Mutations in a minibinder against a Bacillota protein

The target is a glycosyltransferase subfamily 4-like N-terminal domain-containing protein from Bacillota.

Target sequence: MKNVLVFGMTENPGGVESVIMNYYRAMDRSRVQLDFLCNSDTVAYEEEILALGGRVYKIPARRDGRRAFHQALDAFMAQHAREYCAIWVNVCSLANIDYLKAAKKYGIPKRIIHCHNAANGDSFLRGLLHRYNRRVVRGVATDFWSCSDGACPWFYGAEAGKLPHYQLITNAIDPAKFTPDPQVRQAYRRQLGCEDALVVGHVGRFHFQKNQSFLLDVVSELARMGQPVKALLVGQGEDLEPMREKARSLGLEGQVEFLGVRSDTAQLYQAMDVFVFPSQFEGLPMALLEAQANGLPCVVSDAIVPEIQVNPNLYRLSLQDSPKQWAECVVNKALKAGRVDQTQFAHSPYDINSQVQRLQALLTEEAL

Starting binder: SLVERLMQFMMTADRLTQRLEENGDEDDPDIMAEIGRLLQIILANPKEAREAGELNNGYVSEEDEDLL

Structure prediction before any mutation:
């Protein structure tokens, strides 16, 4: 049994949290245990982590008090660091590298930084800390991981090939959960009142990065083209109320459903006809992998890393193109292509079953 | 005010970070130490630092339209 300490599980079950859990569920837990060091009282997936045999430790966040944070972190490491063969730090920015610094101070031998974001979307202060810390992290991390090679220049300040012990660790999902199922599709379209609609879907946090404002413009153009459009928008976030107001101002109250946070997103993909994902920037978005595992046609921003392309029915467009051009792509390309099967997804690096043994070996330094 | 002083410290740290980025392959240890000192002061006051960062266009939003 090897013990690995993980940082990156927050109170919100977002993309990073989902990636960690997808890997942990698929690991050989007779050989590895993941313990989680968290900086919030509420922790996403906490009950499941405990049921899988992991432990959850909670300390104050640095933003809530620098002294209390460092005292708690030092006390934790003094007591527990010798239990761990590695620390796996999952972050979207380098604004805080203190977990790696403490891990080095207390002798955790393998110290992994895992990048989950290709661009800075944060405050001036966080951006400043990030640029400083990407210089400092080179002396404290032993292993440099990324969800995409293209993220490395901005995130680490160096190309992937120049980083010590670099690994591409893809986001990965269990495709069996998303297998196309016509019976589920029929049932969900009936329940949602969209049996006769062109259903546009989106799954993600309501945040400027996901760009739901542009999505609503595309839906407005589809409606103007005479399409019987219905949009299903899953998620929460700071942009939710502004987007409700925008939908109202566009006259789309009857066409746009704001579904909130859902635990049945696998079934909701079945109800959709096209997935539209106009993000300003992404590492490797889980929702788009899930949509492709379902075989759903996708129209997405070309600001998303090119490695996202698994299925032939994914179409990449510029955010400089008009919402009308995106709507035309939906009608003339995506809908004509239709759904595809899982054949290409099952051979991709994003199938959890093709990745988990390598990740476990890297975490524990055991032979495959 | 404290917020205004922290904003000036942040702008100073930003200018010093830009100097390091211009220097290329090796970090000047005196510049690194000064940036570290400024960041320690800033992080000791997290509420005021967040406010100062937001006043200095702290979040990717309307001001980043040139990047979007």
């Amino acid at each position: 049994m090897k013990n690995v300490l993980v940082f990156g599980m927050t109170e919100n079950p977002g993309g990073v949290e989902s990636v960690i859990m997808n890997y942990y569920r698929a690991m050989d837990r007779s050989r590895v245990q993941l313990d989680f060091l968290c900086n919030s009282d509420t922790v996403a997936y906490e009950e499941e982590i405990l049921a899988l045999g992991g432990r959850v430790y909670k300390i104050p966040a640095r933003r809530d008090g620098r002294r209390a944070f460092h005292q708690a972190l030092d006390a934790f490491m003094a007591q527990h660091a010798r239990e761990y063969c590695a620390i796996w730090v999952n972050v979207c920015s380098l604004a805080n590298i203190d977990y790696l610094k403490a891990a080095k101070k207390y002798g955790i031998p393998k110290r992994i930084i895992h990048c989950h974001n290709a661009a800075n979307g944060d405050s001036f202060l966080r951006g400043l800390l990030h640029r400083y810390n990407r210089r400092v992290v080179r002396g404290v991390a032993t292993d440099f991981w990324s969800c995409s090679d293209g993220a490395c220049p901005w995130f680490y300040g160096a190309e992937a090939g120049k980083l010590p012990h670099y690994q591409l660790i893809t986001n990965a999902i269990d495709p069996a959960k998303f297998t196309p199922d016509p019976q589920v599709r029929q049932a969900y379209r009936r329940q949602l009142g969209c049996e006769d609609a062109l259903v546009v879907g989106h799954v993600g946090r309501f945040h400027f990065q996901k760009n739901q404002s542009f999505l609503l413009d595309v839906v407005s153009e589809l409606a103007r083209m005479g399409q019987p459009v219905k949009a299903l928008l899953v998620g929460q976030g700071e942009d939710l109320e502004p987007m409700r107001e925008k939908a109202r101002s566009l006259g789309l109250e009857g066409q746009v459903e704001f579904l909130g946070v859902r635990s049945d997103t696998a079934q909701l993909y079945q109800a959709m006809d096209v997935f539209v994902f106009p993000s300003q920037f992404e590492g490797l978005p889980m929702a788009l992998l899930e949509a492709q595992a379902n075989g759903l046609p996708c129209v997405v921003s070309d600001a998303i890393v090119p490695e996202i392309q698994v299925n032939p029915n994914l179409y990449r467009l510029s955010l400089q193109d008009s919402p009308k051009q995106w709507a035309e792509c939906v009608v003339n390309k995506a809908l004509k292509a239709g759904r595809v099967d899982q054949t290409q997804f099952a051979h991709s690096p994003y199938d959890i079953n093709s990745q988990v043994q390598r990740l476990q070996a890297l975490l524990t330094e055991e032979a495959l | 005010s404290l917020v205004e002083r922290l904003m000036q410290f942040m702008m100073t740290a930003d200018r010093l970070t830009q100097r390091l980025e211009e220097n290329g392959d090796e970090d000047d240890p005196d510049i690194m130490a000064e940036i570290g000192r400024l960041l320690q002061i800033i992080l000791a006051n997290p509420k005021e630092a967040r406010e100062a960062g937001e006043l200095n266009n702290g979040y990717v939003s309307e001001e980043d339209e040139d990047l979007l």

All structures and binding effects described here come from computation, not from measurement.

1. What does the binder mutation G53N do to affinity for the target? Prediction: It raises affinity over the starting design, our first reference. Gly53, in binder helix 3, only grazes the target's Phe124. Asn53 hydrogen-bonds to target Ser123 and to the backbone of Leu125, and also rests against Leu125. Its amide probably supplies polar partners that glycine cannot. Elsewhere, binder Leu68 gains a backbone-to-backbone hydrogen bond with target Arg63. This mutant becomes the reference.

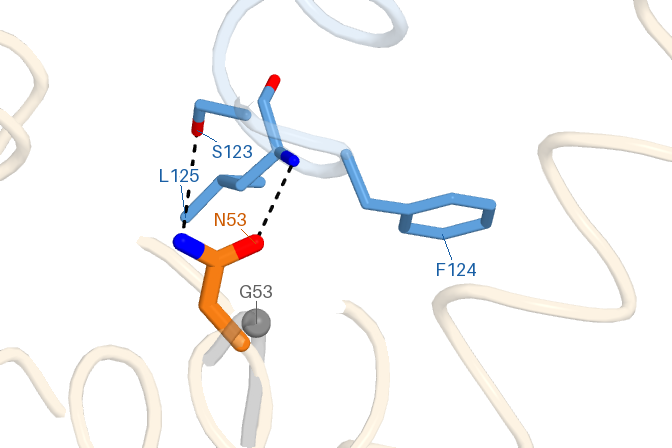
G53N beside target Ser123, Phe124 and Leu125, with the old side chain in gray, the new one in orange and target residues in blue. Each close-up shows one of several predicted models, with close polar atoms joined by dashes; a bond that most other predictions lack is treated as absent in the text.

2. Does the I42K mutant lose affinity? Prediction: Yes, a great deal. Ile42, in binder helix 2, lies against target Leu125, whereas the lysine mutant cannot be placed reliably on the target. A charge is probably too costly at this hydrophobic contact. Ile42 stays.

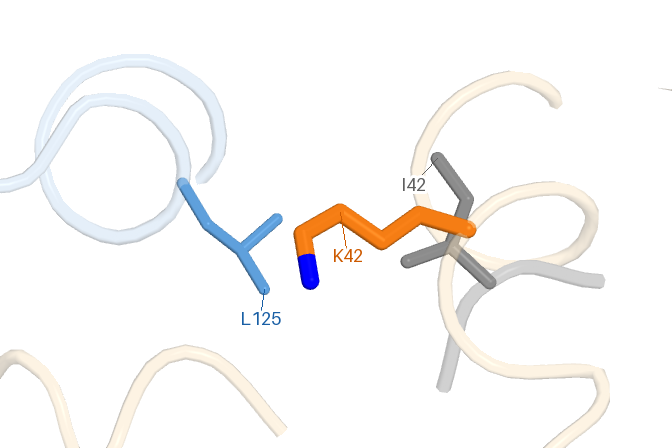
I42K near target Leu125, with the mutant laid onto the reference pose.

3. Should I expect L39Y with L67Q to leave binding intact, or change it? Prediction: Change it, much for the worse. Leu39, in binder helix 2, nestles among target Leu128, Leu129 and Tyr132; tyrosine keeps these contacts and hydrogen-bonds to the Leu128 backbone. Leu67, in binder helix 4, meets target Leu125 and Arg126 and makes a backbone hydrogen bond to Arg62, while glutamine merely skims Arg62, Ser93 and Ala95. Target Leu128 also trades binder Ala13 for Asp14 as a neighbor. Crowding at 39 or lost packing at 67 could be responsible, and neither mutation is kept.

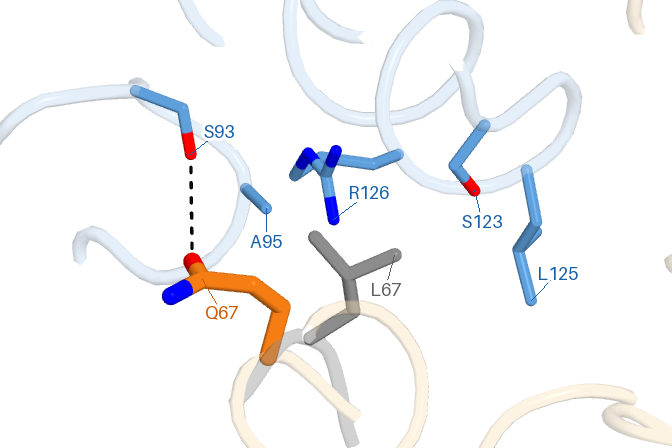
L67Q with target Ser93, Ala95, Ser123, Leu125 and Arg126.

4. Before I order L20Q, does it hurt binding? Prediction: Yes, binding suffers badly. Leu20, in binder helix 1, leans on target Arg135, and with glutamine no dependable bound arrangement emerges. Arginine has a hydrocarbon stem, which leucine may cover better than a polar amide does. The reference is unchanged.

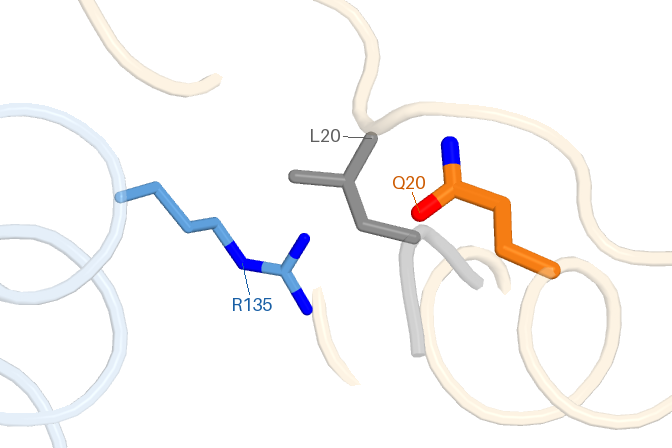
L20Q near target Arg135, with the mutant superimposed on the reference pose.

5. What happens to binding in the I35W mutant? Prediction: It likely drops sharply. Ile35, in binder helix 2, sits against target Tyr132. The mutant's position on the target is uncertain, so its contacts cannot be read, but tryptophan may be too bulky for this space. Ile35 is retained.

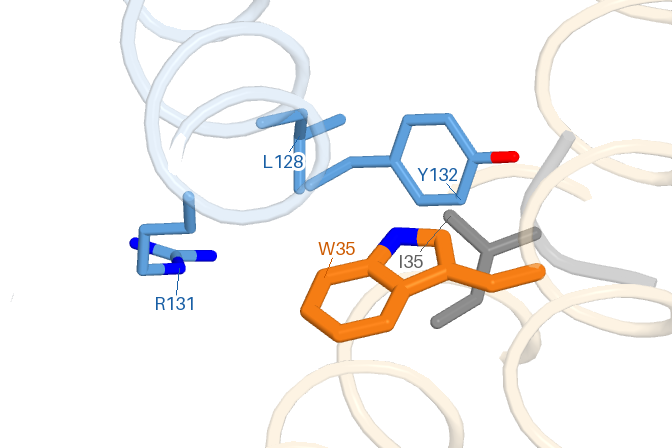
I35W with target Leu128, Arg131 and Tyr132.

6. What does Q40D do to affinity? Prediction: It raises it. Gln40, in binder helix 2, already touches target Arg66. Aspartate keeps that contact and adds a salt bridge and a backbone hydrogen bond to the same arginine, so pairing opposite charges plausibly explains the gain. This mutant is the new reference.

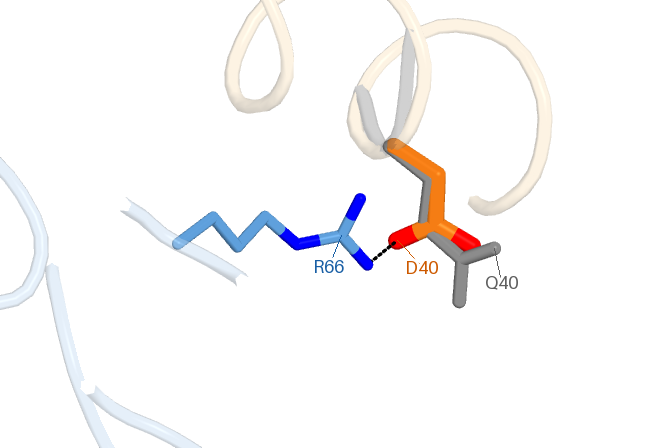
Q40D beside target Arg66.

7. Does the N57V mutant lose affinity? Prediction: Yes, affinity falls. From a binder loop, Asn57 hydrogen-bonds to the backbone of target Asp122 and Phe124 and lies against Ser123 and Phe124. Valine retains only the Phe124 packing. Its side chain cannot form hydrogen bonds, which probably accounts for the loss. Asn57 stays.

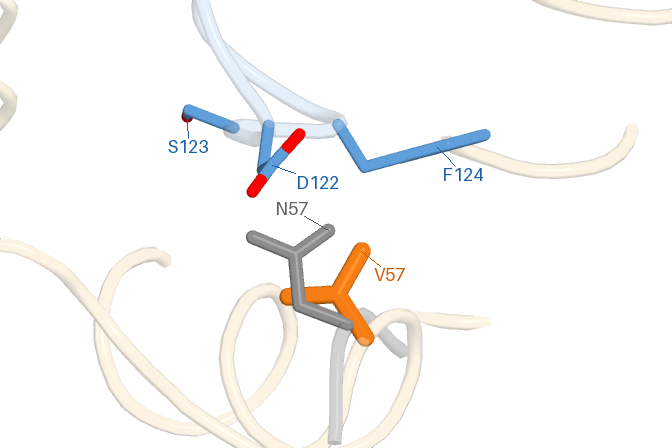
N57V with target Asp122, Ser123 and Phe124.

8. Should I expect Y59N to leave binding intact, or change it? Prediction: Leave it about intact. Tyr59, in a binder loop, rests on target Asp122, while asparagine finds no lasting partner. Meanwhile binder Glu65 gains packing and a salt bridge with target Arg63, and binder Asp66 a hydrogen bond to target Asn39. Either these compensate or the tyrosine contributes little. The mutation is not carried forward.

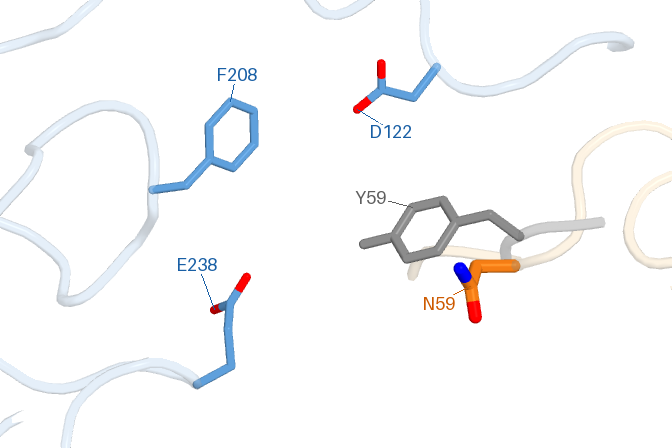
Y59N with target Asp122, Phe208 and Glu238.

9. Before L20F goes on the order sheet, does it hurt binding? Prediction: Yes, binding suffers. Phenylalanine still contacts target Arg135, as Leu20 does, but binder Met32 loses its contact with that arginine, and binder Asp40 its backbone hydrogen bond to target Arg66. Together with L20Q, this suggests that position 20 needs leucine's shape as well as its hydrophobicity. The reference stands.

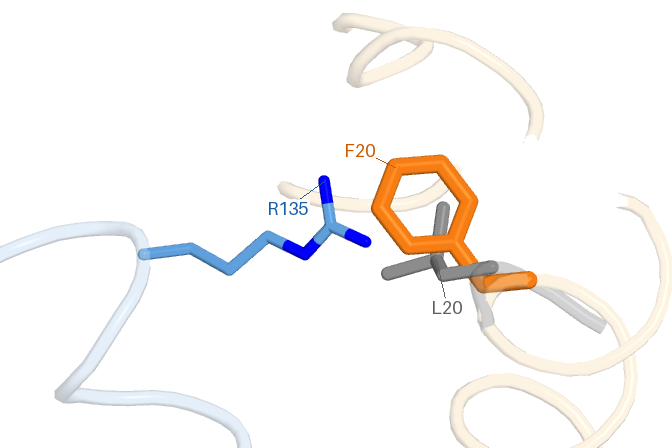
L20F beside target Arg135.

10. What happens to binding in the D66E mutant? Prediction: It likely stays put. Asp66, in binder helix 4, lies against target Arg63, which the longer glutamate only brushes. The charge is conserved, and close packing here seems to matter little. Asp66 remains.

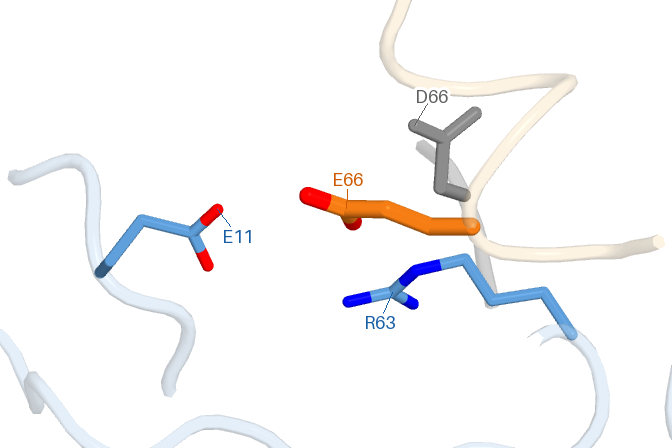
D66E with target Glu11 and Arg63.

11. What do T17L and Q18N together do to affinity? Prediction: They raise it. In binder helix 1, Thr17 contacts only target Arg131, whereas leucine also reaches Leu128 and Tyr132. Binder Gln18 hardly meets Arg131, but asparagine hydrogen-bonds to it. Target Leu128 gains binder Asp14 as a neighbor and loses Ala13 and Leu39. Farther away, binder Glu63 gains a backbone hydrogen bond to target Arg126, and binder Leu67 contacts target Leu125. Broader hydrophobic packing and the new hydrogen bonds may both help, though neither mutation can be credited alone. Both enter the reference.

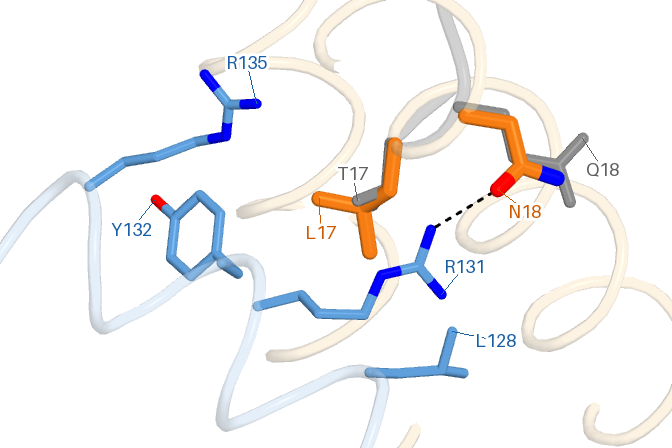
T17L and Q18N with target Leu128, Arg131, Tyr132 and Arg135.

12. Does the mutant with A44E and L67N lose affinity? Prediction: No, affinity is roughly preserved. Ala44, in binder helix 2, scarcely reaches target Arg66, while glutamate forms a salt bridge with it. Binder Asn67 gives up leucine's contacts with target Arg62, Leu125 and Arg126. Binder Glu63 loses its hydrogen bond to target Arg126 and binder Leu68 its hold on target Arg63, while binder Leu20 gains a backbone hydrogen bond to target Arg135. Gains and losses may cancel. Neither mutation is kept.

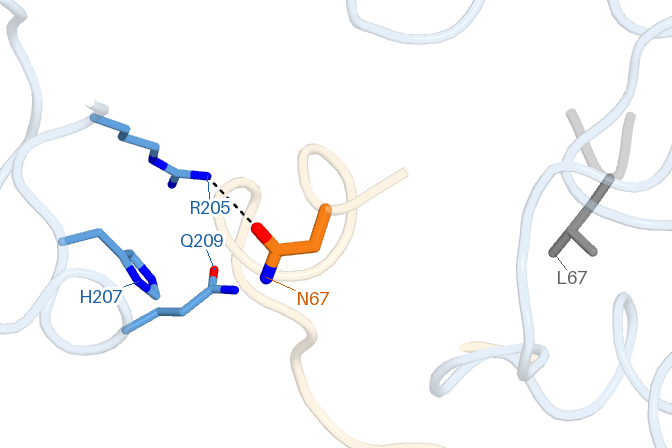
L67N with target Arg205, His207 and Gln209, the reference binder laid onto the mutant's pose.

13. Should I expect E21I with D40P to leave binding intact, or change it? Prediction: Change it, greatly for the worse. Glu21, in binder helix 1, forms salt bridges with target Arg131 and Arg134, as binder Asp40 does with target Arg66. Isoleucine only grazes Arg135, and proline Arg66. Binder Leu67 also loses its hydrogen bond to target Arg62, and binder Leu68 its packing against target Arg63. Lost charge pairing is a likely cause, and proline may distort helix 2, but the effects cannot be separated. Both mutations are dropped.

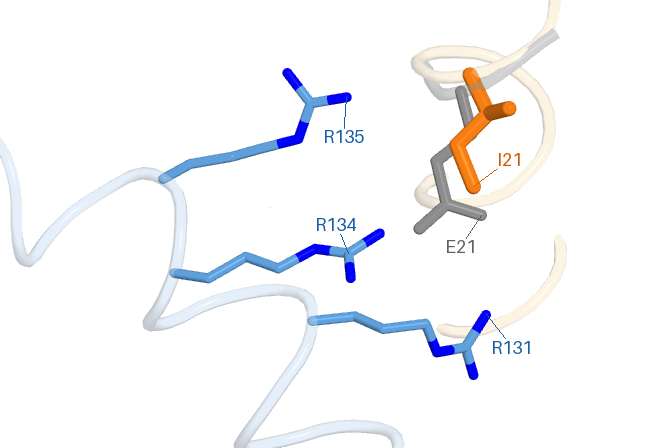
E21I with target Arg131, Arg134 and Arg135.

14. What happens to binding with Y59H and E63Y? Prediction: It likely stays about level. Histidine loosens binder Tyr59's contact with target Asp122. In binder helix 4, Tyr63 exchanges Glu63's backbone hydrogen bond to target Arg126 for a hydrogen bond to target Arg205. The positions may be tolerant, or the changes may offset each other. The reference is unchanged.

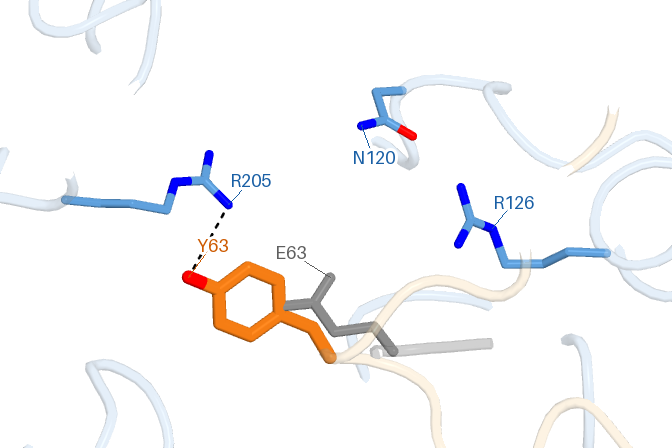
E63Y with target Asn120, Arg126 and Arg205.

The best design overall is mutant 11, which carries T17L, Q18N, Q40D and G53N. It is predicted to bind far better than the start, with a confidently modelled interface.

Final binder: SLVERLMQFMMTADRLLNRLEENGDEDDPDIMAEIGRLLDIILANPKEAREANELNNGYVSEEDEDLL

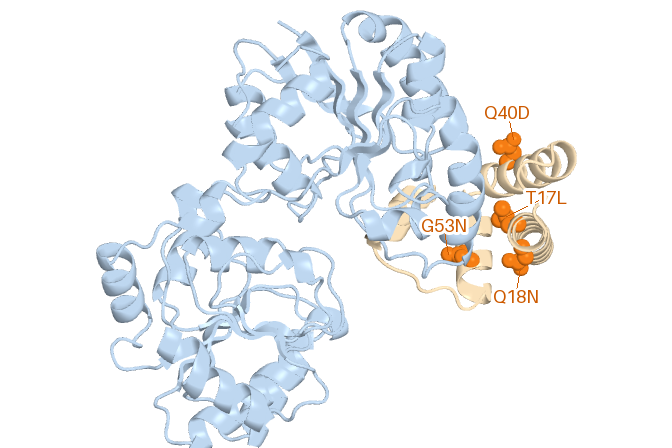
The whole final complex, with the target in pale blue, the binder in pale orange and side chains that differ from the start as orange spheres.

The predictions favor a binder that covers target Phe124, Leu125, Leu128, Leu129 and Tyr132 with nonpolar side chains, including Met10, Leu17, Ile35, Leu39 and Ile42, and sets Leu20 against target Arg135. Around this patch they favor acids, with binder Asp14, Glu21 and Asp40 facing target arginines, and asparagines at binder positions 53 and 57 to hydrogen-bond with the target backbone between Asp122 and Leu125. Binder positions 59 and 66 appear more forgiving. The predictions disfavor lysine at 42, tryptophan at 35, glutamine or phenylalanine at 20 and valine at 57, as well as the pairs L39Y with L67Q and E21I with D40P.